The target is a gamma-glutamylcyclotransferase AIG2-like domain-containing protein from an unclassified member of Candidatus Hadarchaeia. The sequence used here may be just one domain of it.

Target sequence: MKGRVLFAYEEDIKGVGSGWQFYHIFKKPPHKHEGHVILGRDALKLKGDDGLEANIPYGKIKGLYLGFDEIFKRRMSIFRPLRIRYQTDGGKDTVYLFVGFHRAMYLFSLRAWPIPKTKNGIWLDALKRKV

The site mixes hydrophobic side chains, including Phe22, Ile25, Phe26, Ile78, Phe108 and Ile115, with polar ones such as Tyr65, Arg74, Arg75 and Arg80. The binder is a helical miniprotein of 88 residues.

Starting sequence: GYDELKREVTRLMIAFAKNYPDMTDAKVRRLRKEARRLKRLVKAELRRTGNSKRVRELLGQVNYVLGALDIVEENNREERAERRSGRQ

Every structure and every statement about binding below comes from computer prediction, not from measurement. Each design is compared with the template, the best sequence so far, and substitutions always refer to the binder. The starting sequence, which the prediction cannot place reliably on the target, is the first template.

Q: What do I71Y and N75I do together in the binder's third helix?

A: Computed binding goes down. The pair swaps an aliphatic side chain for an aromatic one and a polar amide for a hydrophobic branch. With the binder's position uncertain both before and after, contacts cannot explain the drop, and the starting sequence stays.

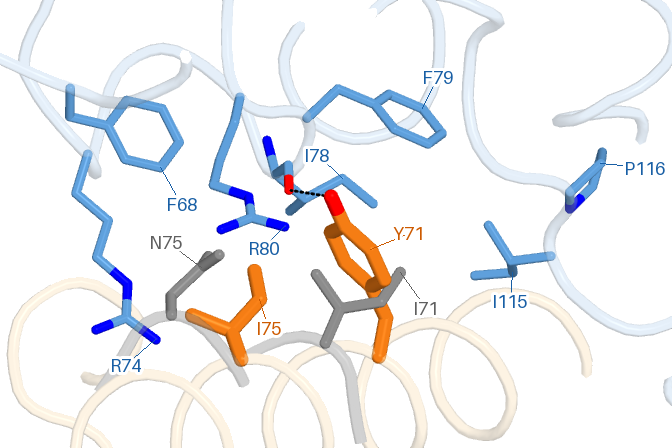
I71Y and N75I near target Phe68, Arg74, Ile78, Phe79, Arg80 and Ile115, with old side chains in gray, new ones in orange and target residues in blue. In every panel, a dashed line is a polar contact in that particular model; the description keeps to bonds found in a majority of the models.

Q: How does E57S, earlier in the same helix, fare?

A: The predicted effect is strongly positive. The binder now takes up a defined position, with Ser57 just grazing target Leu110. So light a touch hardly explains the gain. Perhaps what matters is removing a long, charged glutamate from beside a hydrophobic part of the target. This design becomes the template.

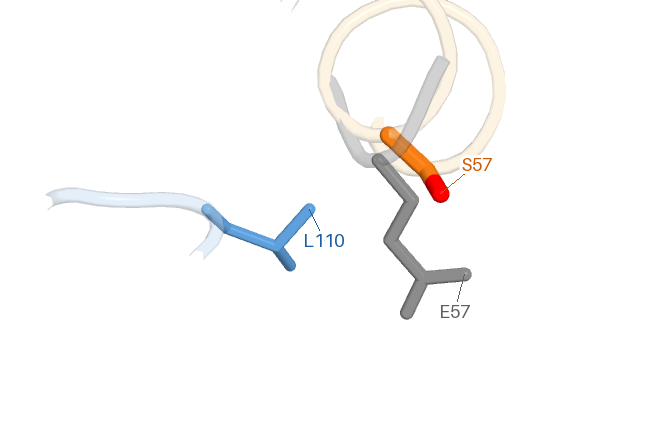
E57S beside target Leu110.

Q: What happens with N76P, further along the third helix?

A: Computed binding falls sharply. Binder Asn76 only brushes target Arg74, yet with proline the whole binder loses its defined placement. Proline has no backbone NH to donate to a helical hydrogen bond, so a distorted helix is the likely cause. Asn76 stays.

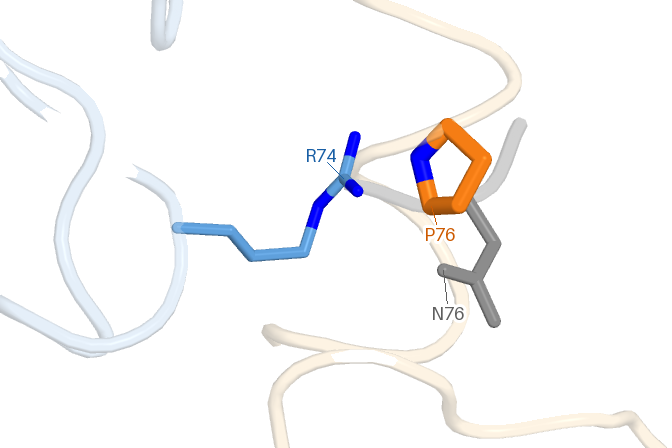
N76P beside target Arg74.

Q: And E82D, near the end of that helix?

A: Computed binding goes up. Binder Glu82 makes only glancing contact with target Tyr65, whereas Asp82 lies against it and forms a hydrogen bond to it. The binder's terminal Gln88 also settles against that tyrosine. Aspartate keeps the charge on a chain one carbon shorter, which seems to position the carboxylate better. E82D joins the template.

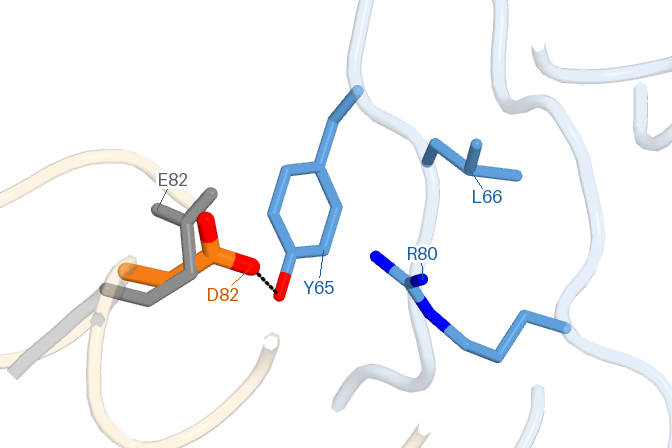
E82D with target Tyr65, Leu66 and Arg80.

Q: What comes of combining Y20F in the first helix with D82T in the third?

A: The predicted effect is large and negative. Binder Phe20 keeps the tyrosine's contacts with target Ile25, Arg74, Arg75, Ser77 and Ile78, but without the hydroxyl it loses the hydrogen bonds to the backbone of Arg74 and Ser77. Thr82 gives up aspartate's hold on target Tyr65, and binder Glu78 comes away from target Arg80. The loss cannot be pinned on either substitution, and neither is kept.

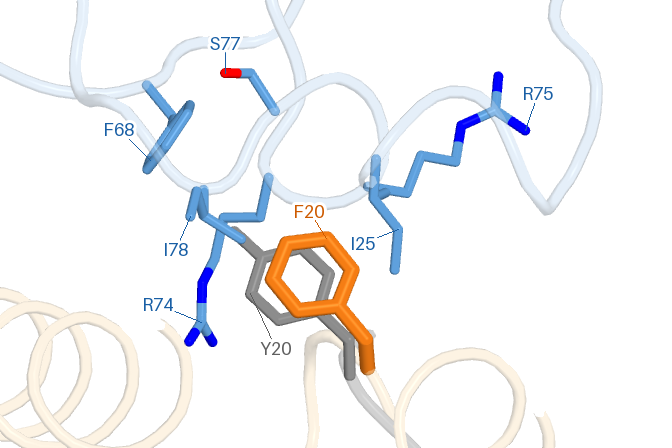
Y20F among target Ile25, Phe68, Arg74, Arg75, Ser77 and Ile78.

Q: How does the third helix respond to G67L?

A: Computed binding drops steeply. Binder Gly67 sits just within reach of target Ile115, and with leucine there the binder can no longer be placed with confidence. Leucine usually suits a helix better than glycine does, so the likelier problem is a lack of room between helix and target. The glycine remains.

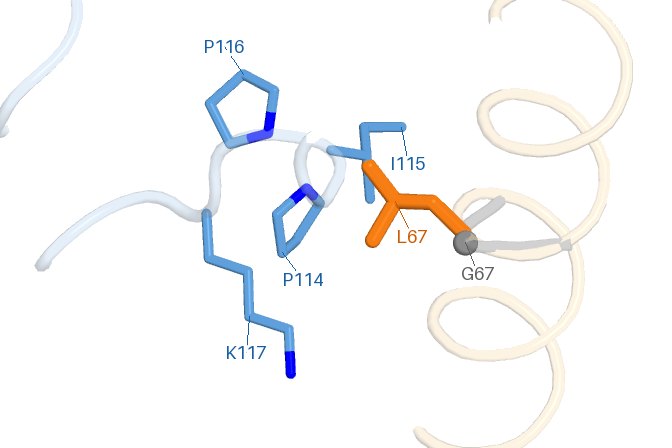
G67L, laid onto the template's pose, near target Pro114, Ile115, Pro116 and Lys117.

Q: What does E79L do, late in the third helix?

A: It has a strongly negative predicted effect. Binder Glu79 forms a salt bridge with target Arg74, while Leu79 finds no lasting partner. Binder Gln88 also loses touch with target Tyr65. A hydrocarbon side chain cannot pair with arginine's positive charge, which plausibly accounts for the fall. Glu79 is retained.

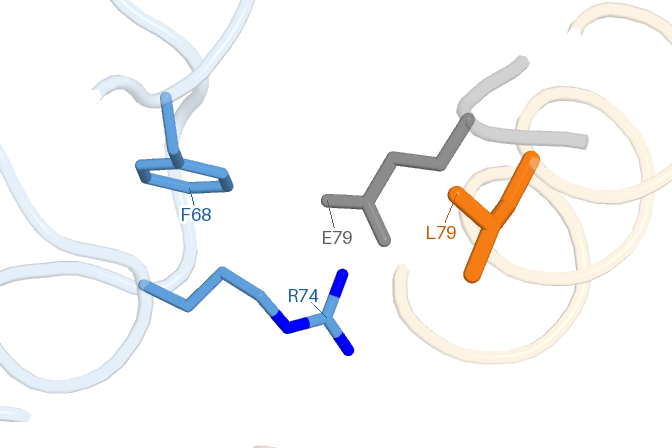
E79L with target Phe68 and Arg74.

Q: What about D82S on its own?

A: Computed binding goes down. Binder Ser82 keeps neither the hydrogen bond nor the packing that aspartate has with target Tyr65, and binder Gln88 leaves that residue too. Serine can form hydrogen bonds, but it is shorter and uncharged, and apparently cannot stand in for the carboxylate. The template keeps Asp82.

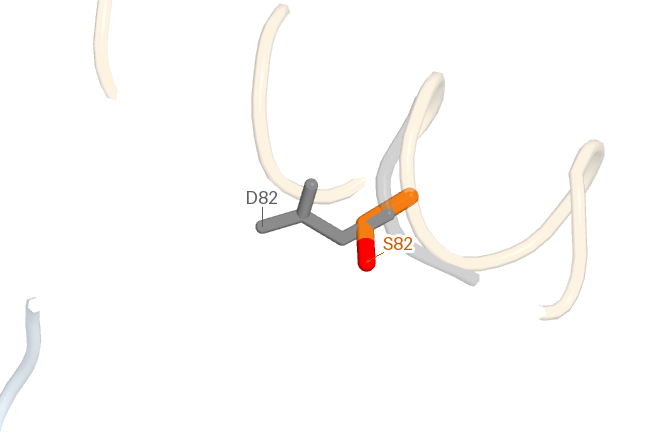
D82S, with the old binder laid onto the new pose and no target residue close enough to draw.

Q: How do L59I and D82L, both in the third helix, work out?

A: Together they lower computed binding greatly, and the binder's placement becomes uncertain. Binder Leu59 has no regular contact with the target, though a beta-branched isoleucine could disturb the binder's own helix. Leu82 cannot hydrogen-bond to target Tyr65 as aspartate does. Either or both could be responsible, and the template is unchanged.

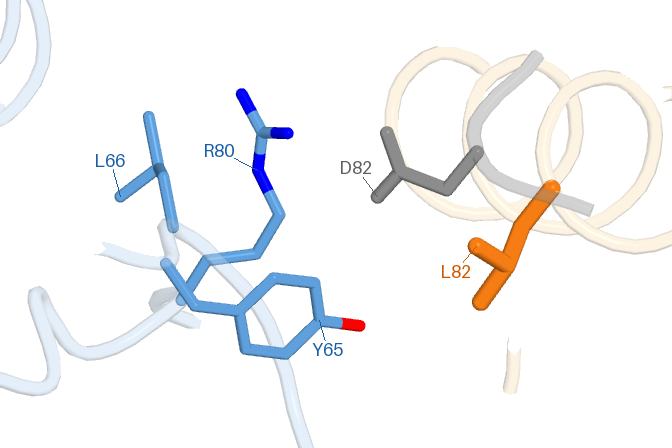
D82L with target Tyr65, Leu66 and Arg80.

Q: What is the result of A17V with Y20H in the first helix?

A: The predicted effect is negative. Binder Val17 rests on target Phe22 and Phe26, just as alanine does. His20 preserves the hydrogen bonds to the backbone of target Arg74 and Ser77 but no longer packs against those two residues.

Further away, binder Gln61 gains contact with target Phe108, while target Tyr65 loses its hydrogen bond to binder Asp82 and its contact with Gln88. This suggests a shift across the interface, though which substitution causes it is unclear. Both are dropped.

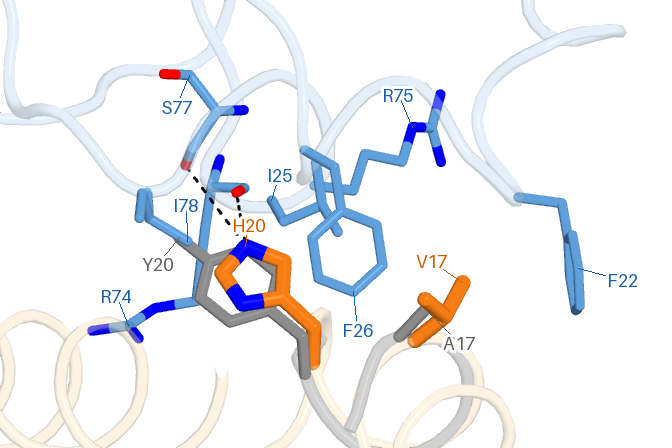
A17V and Y20H with target Phe22, Ile25, Phe26, Arg74, Arg75, Ser77 and Ile78.

Q: What follows from Y20L in the first helix plus E78Q in the third?

A: Computed binding rises. Binder Leu20 still nestles against target Ile25, Arg74, Arg75 and Ile78, although it loses contact with Ser77 and the tyrosine's backbone hydrogen bonds. Binder Gln78 lies along target Arg80 as glutamate does, and binder Ala68 newly meets target Ile78.

The hydrogen bonds from position 20 therefore appear dispensable. A smaller hydrophobic side chain may let the helices seat more closely, but the credit belongs to the pair. Both substitutions enter the template.

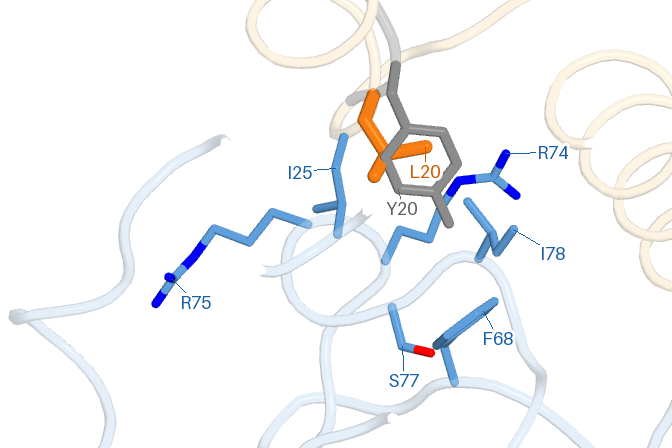
Y20L among target Ile25, Phe68, Arg74, Arg75, Ser77 and Ile78.

Q: What does M23D do in the loop after the first helix?

A: Computed binding goes far down. Binder Met23 is in faint contact with target Arg74, and although aspartate might be expected to pair with that arginine, it makes no consistent contact with the target. Binder Asn75 picks up target Phe68, while binder Ile14 loses target Phe22. The methionine may help hold the loop and first helix in position, but the contacts leave that open. Met23 stays.

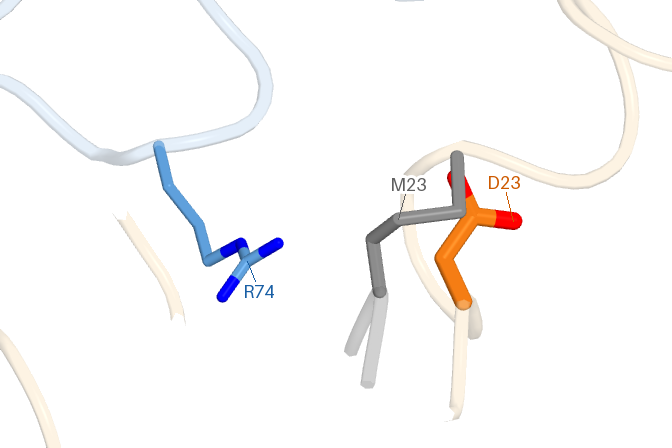
M23D beside target Arg74.

Q: How about Y64Q, in the middle of the third helix?

A: The predicted effect is heavily negative. Binder Tyr64 fits among target Phe26, Leu107, Phe108 and Ile115 and hydrogen-bonds to the backbone of Ile25. Of all this, Gln64 retains only the contact with Phe26. Tyrosine offers a broad ring for hydrophobic neighbors and a polar tip for the backbone, and the slimmer glutamine seems unable to do either job well. The tyrosine is kept.

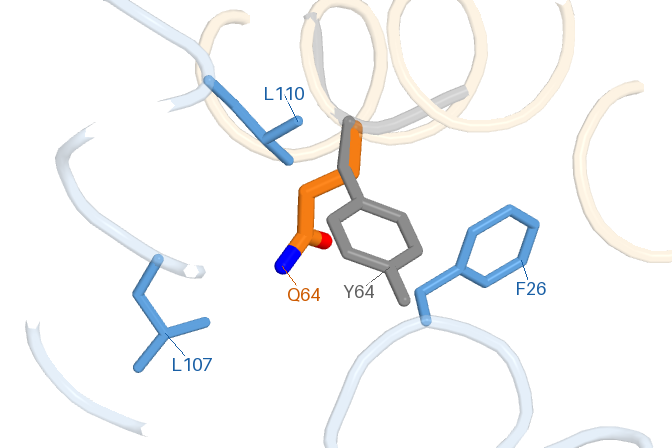
Y64Q, with the old binder laid onto the new pose, near target Phe26, Leu107 and Leu110.

Q: What happens when the substitution is G67H?

A: Computed binding declines markedly. In the current template, binder Gly67 skims target Trp113 and Ile115. His67 presses against Ile115 and loses the light touch on Trp113. As with leucine, the extra bulk probably obstructs the helix's close approach, so firmer contact at one spot need not mean a better fit overall. Gly67 stays.

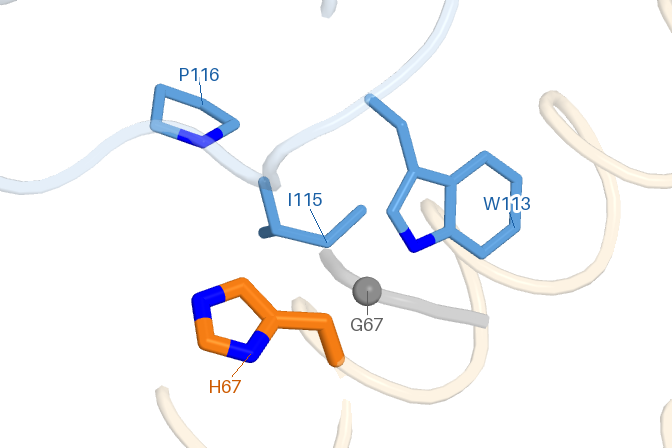
G67H with target Trp113, Ile115 and Pro116.

Q: What is the effect of S57P in the third helix?

A: Computed binding is essentially unchanged. In this template, binder Ser57 has no persistent contact with the target, and neither does Pro57. The position lies near the start of the helix, where proline is often easier to accommodate. The result fits the idea that the earlier gain came from removing glutamate. With no clear improvement, serine remains.

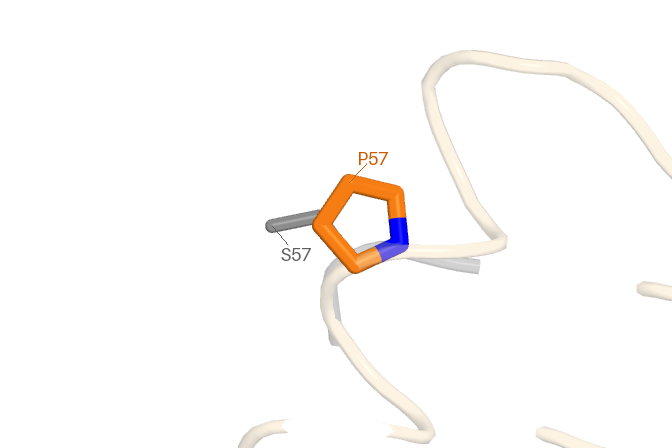
S57P, with no target residue close enough to draw.

Q: And V72P, in the same helix?

A: The predicted effect is sharply negative. Binder Val72 makes only slight contact with target Arg74 and Ile78, but proline leaves the binder without a dependable placement. As at position 76, it probably disrupts a stretch of helix whose neighboring side chains must line up with the target. Val72 is kept.

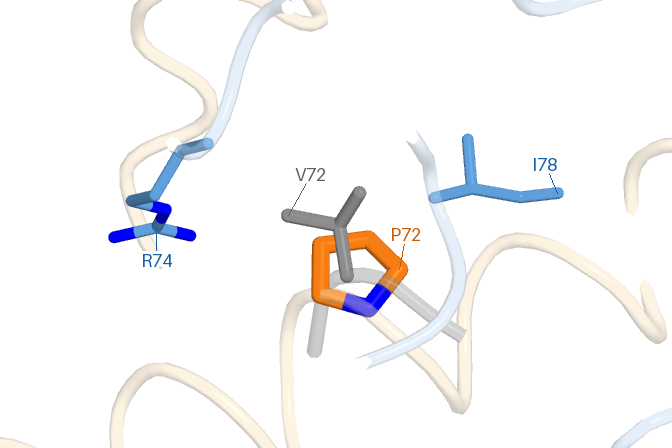
V72P with target Arg74 and Ile78.

Q: What do A68S and E79Q do together in the third helix?

A: Computed binding goes down a long way. Binder Ser68 still meets target Ile78, but brings a hydroxyl to a hydrophobic contact. Binder Gln79 trades the salt bridge with target Arg74 for a neutral hydrogen bond. Losing that charge pair would fit the E79L result, though the two substitutions cannot be separated here. Neither is adopted.

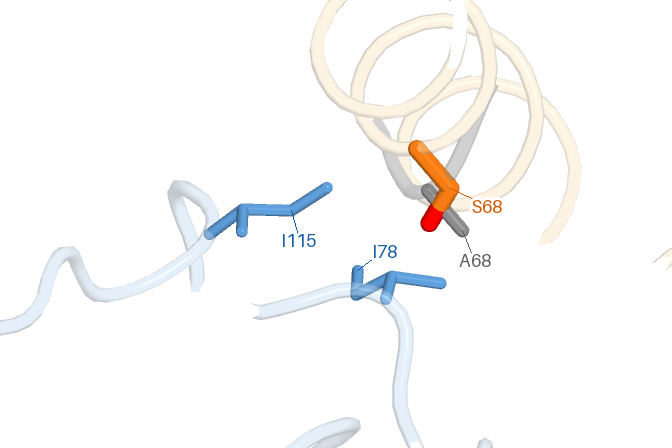
A68S with target Ile78 and Ile115.

The best design overall carries Y20L, E57S, E78Q and E82D. Its computed binding is far above that of the start, and its interface is predicted with confidence.

Final sequence: GYDELKREVTRLMIAFAKNLPDMTDAKVRRLRKEARRLKRLVKAELRRTGNSKRVRSLLGQVNYVLGALDIVEENNRQERADRRSGRQ

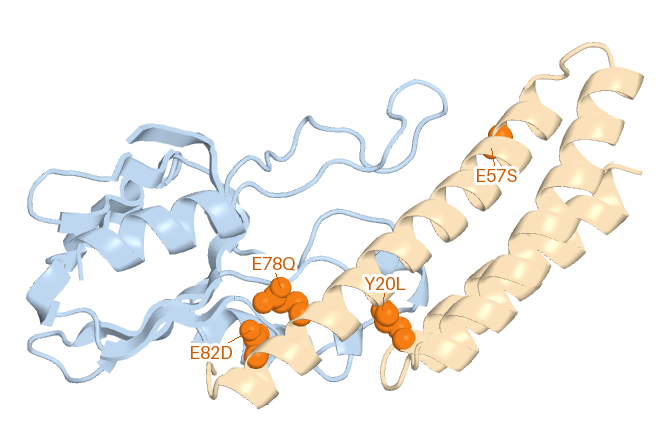
The whole final complex, with the target in pale blue, the binder in pale orange and side chains that differ from the start as orange spheres.

For this target, the predictions favor a hydrophobic center with polar partners around it. From the binder's first helix, Met13, Ile14, Phe16, Ala17 and Leu20 cover target Phe22, Ile25, Phe26 and Ile78, with Leu20 and the adjacent Pro21 also meeting target Arg75. In the third helix, position 64 favors tyrosine, which combines broad hydrophobic packing with a hydrogen bond to the target backbone. Binder Ala68 and Ile71 add nonpolar contact around target Ile78, while binder Arg56 and Asn63 lie against target Leu110 and Trp113.

At the arginines, the predictions favor a negative charge at binder position 79 for target Arg74, accompanied by a hydrogen bond from binder Asn76. Binder Asn75 and Gln78 attend to target Arg80. Aspartate is the best residue tried at binder position 82, although in the final model it is binder Gln88 that holds the contact with target Tyr65.

The predictions argue against glutamate at binder position 57, bulk in place of Gly67, aspartate in place of Met23, and proline at 72 or 76. Several of these positions hardly contact the target, so keeping the helices intact and leaving them room to approach appears to matter alongside the contacts themselves.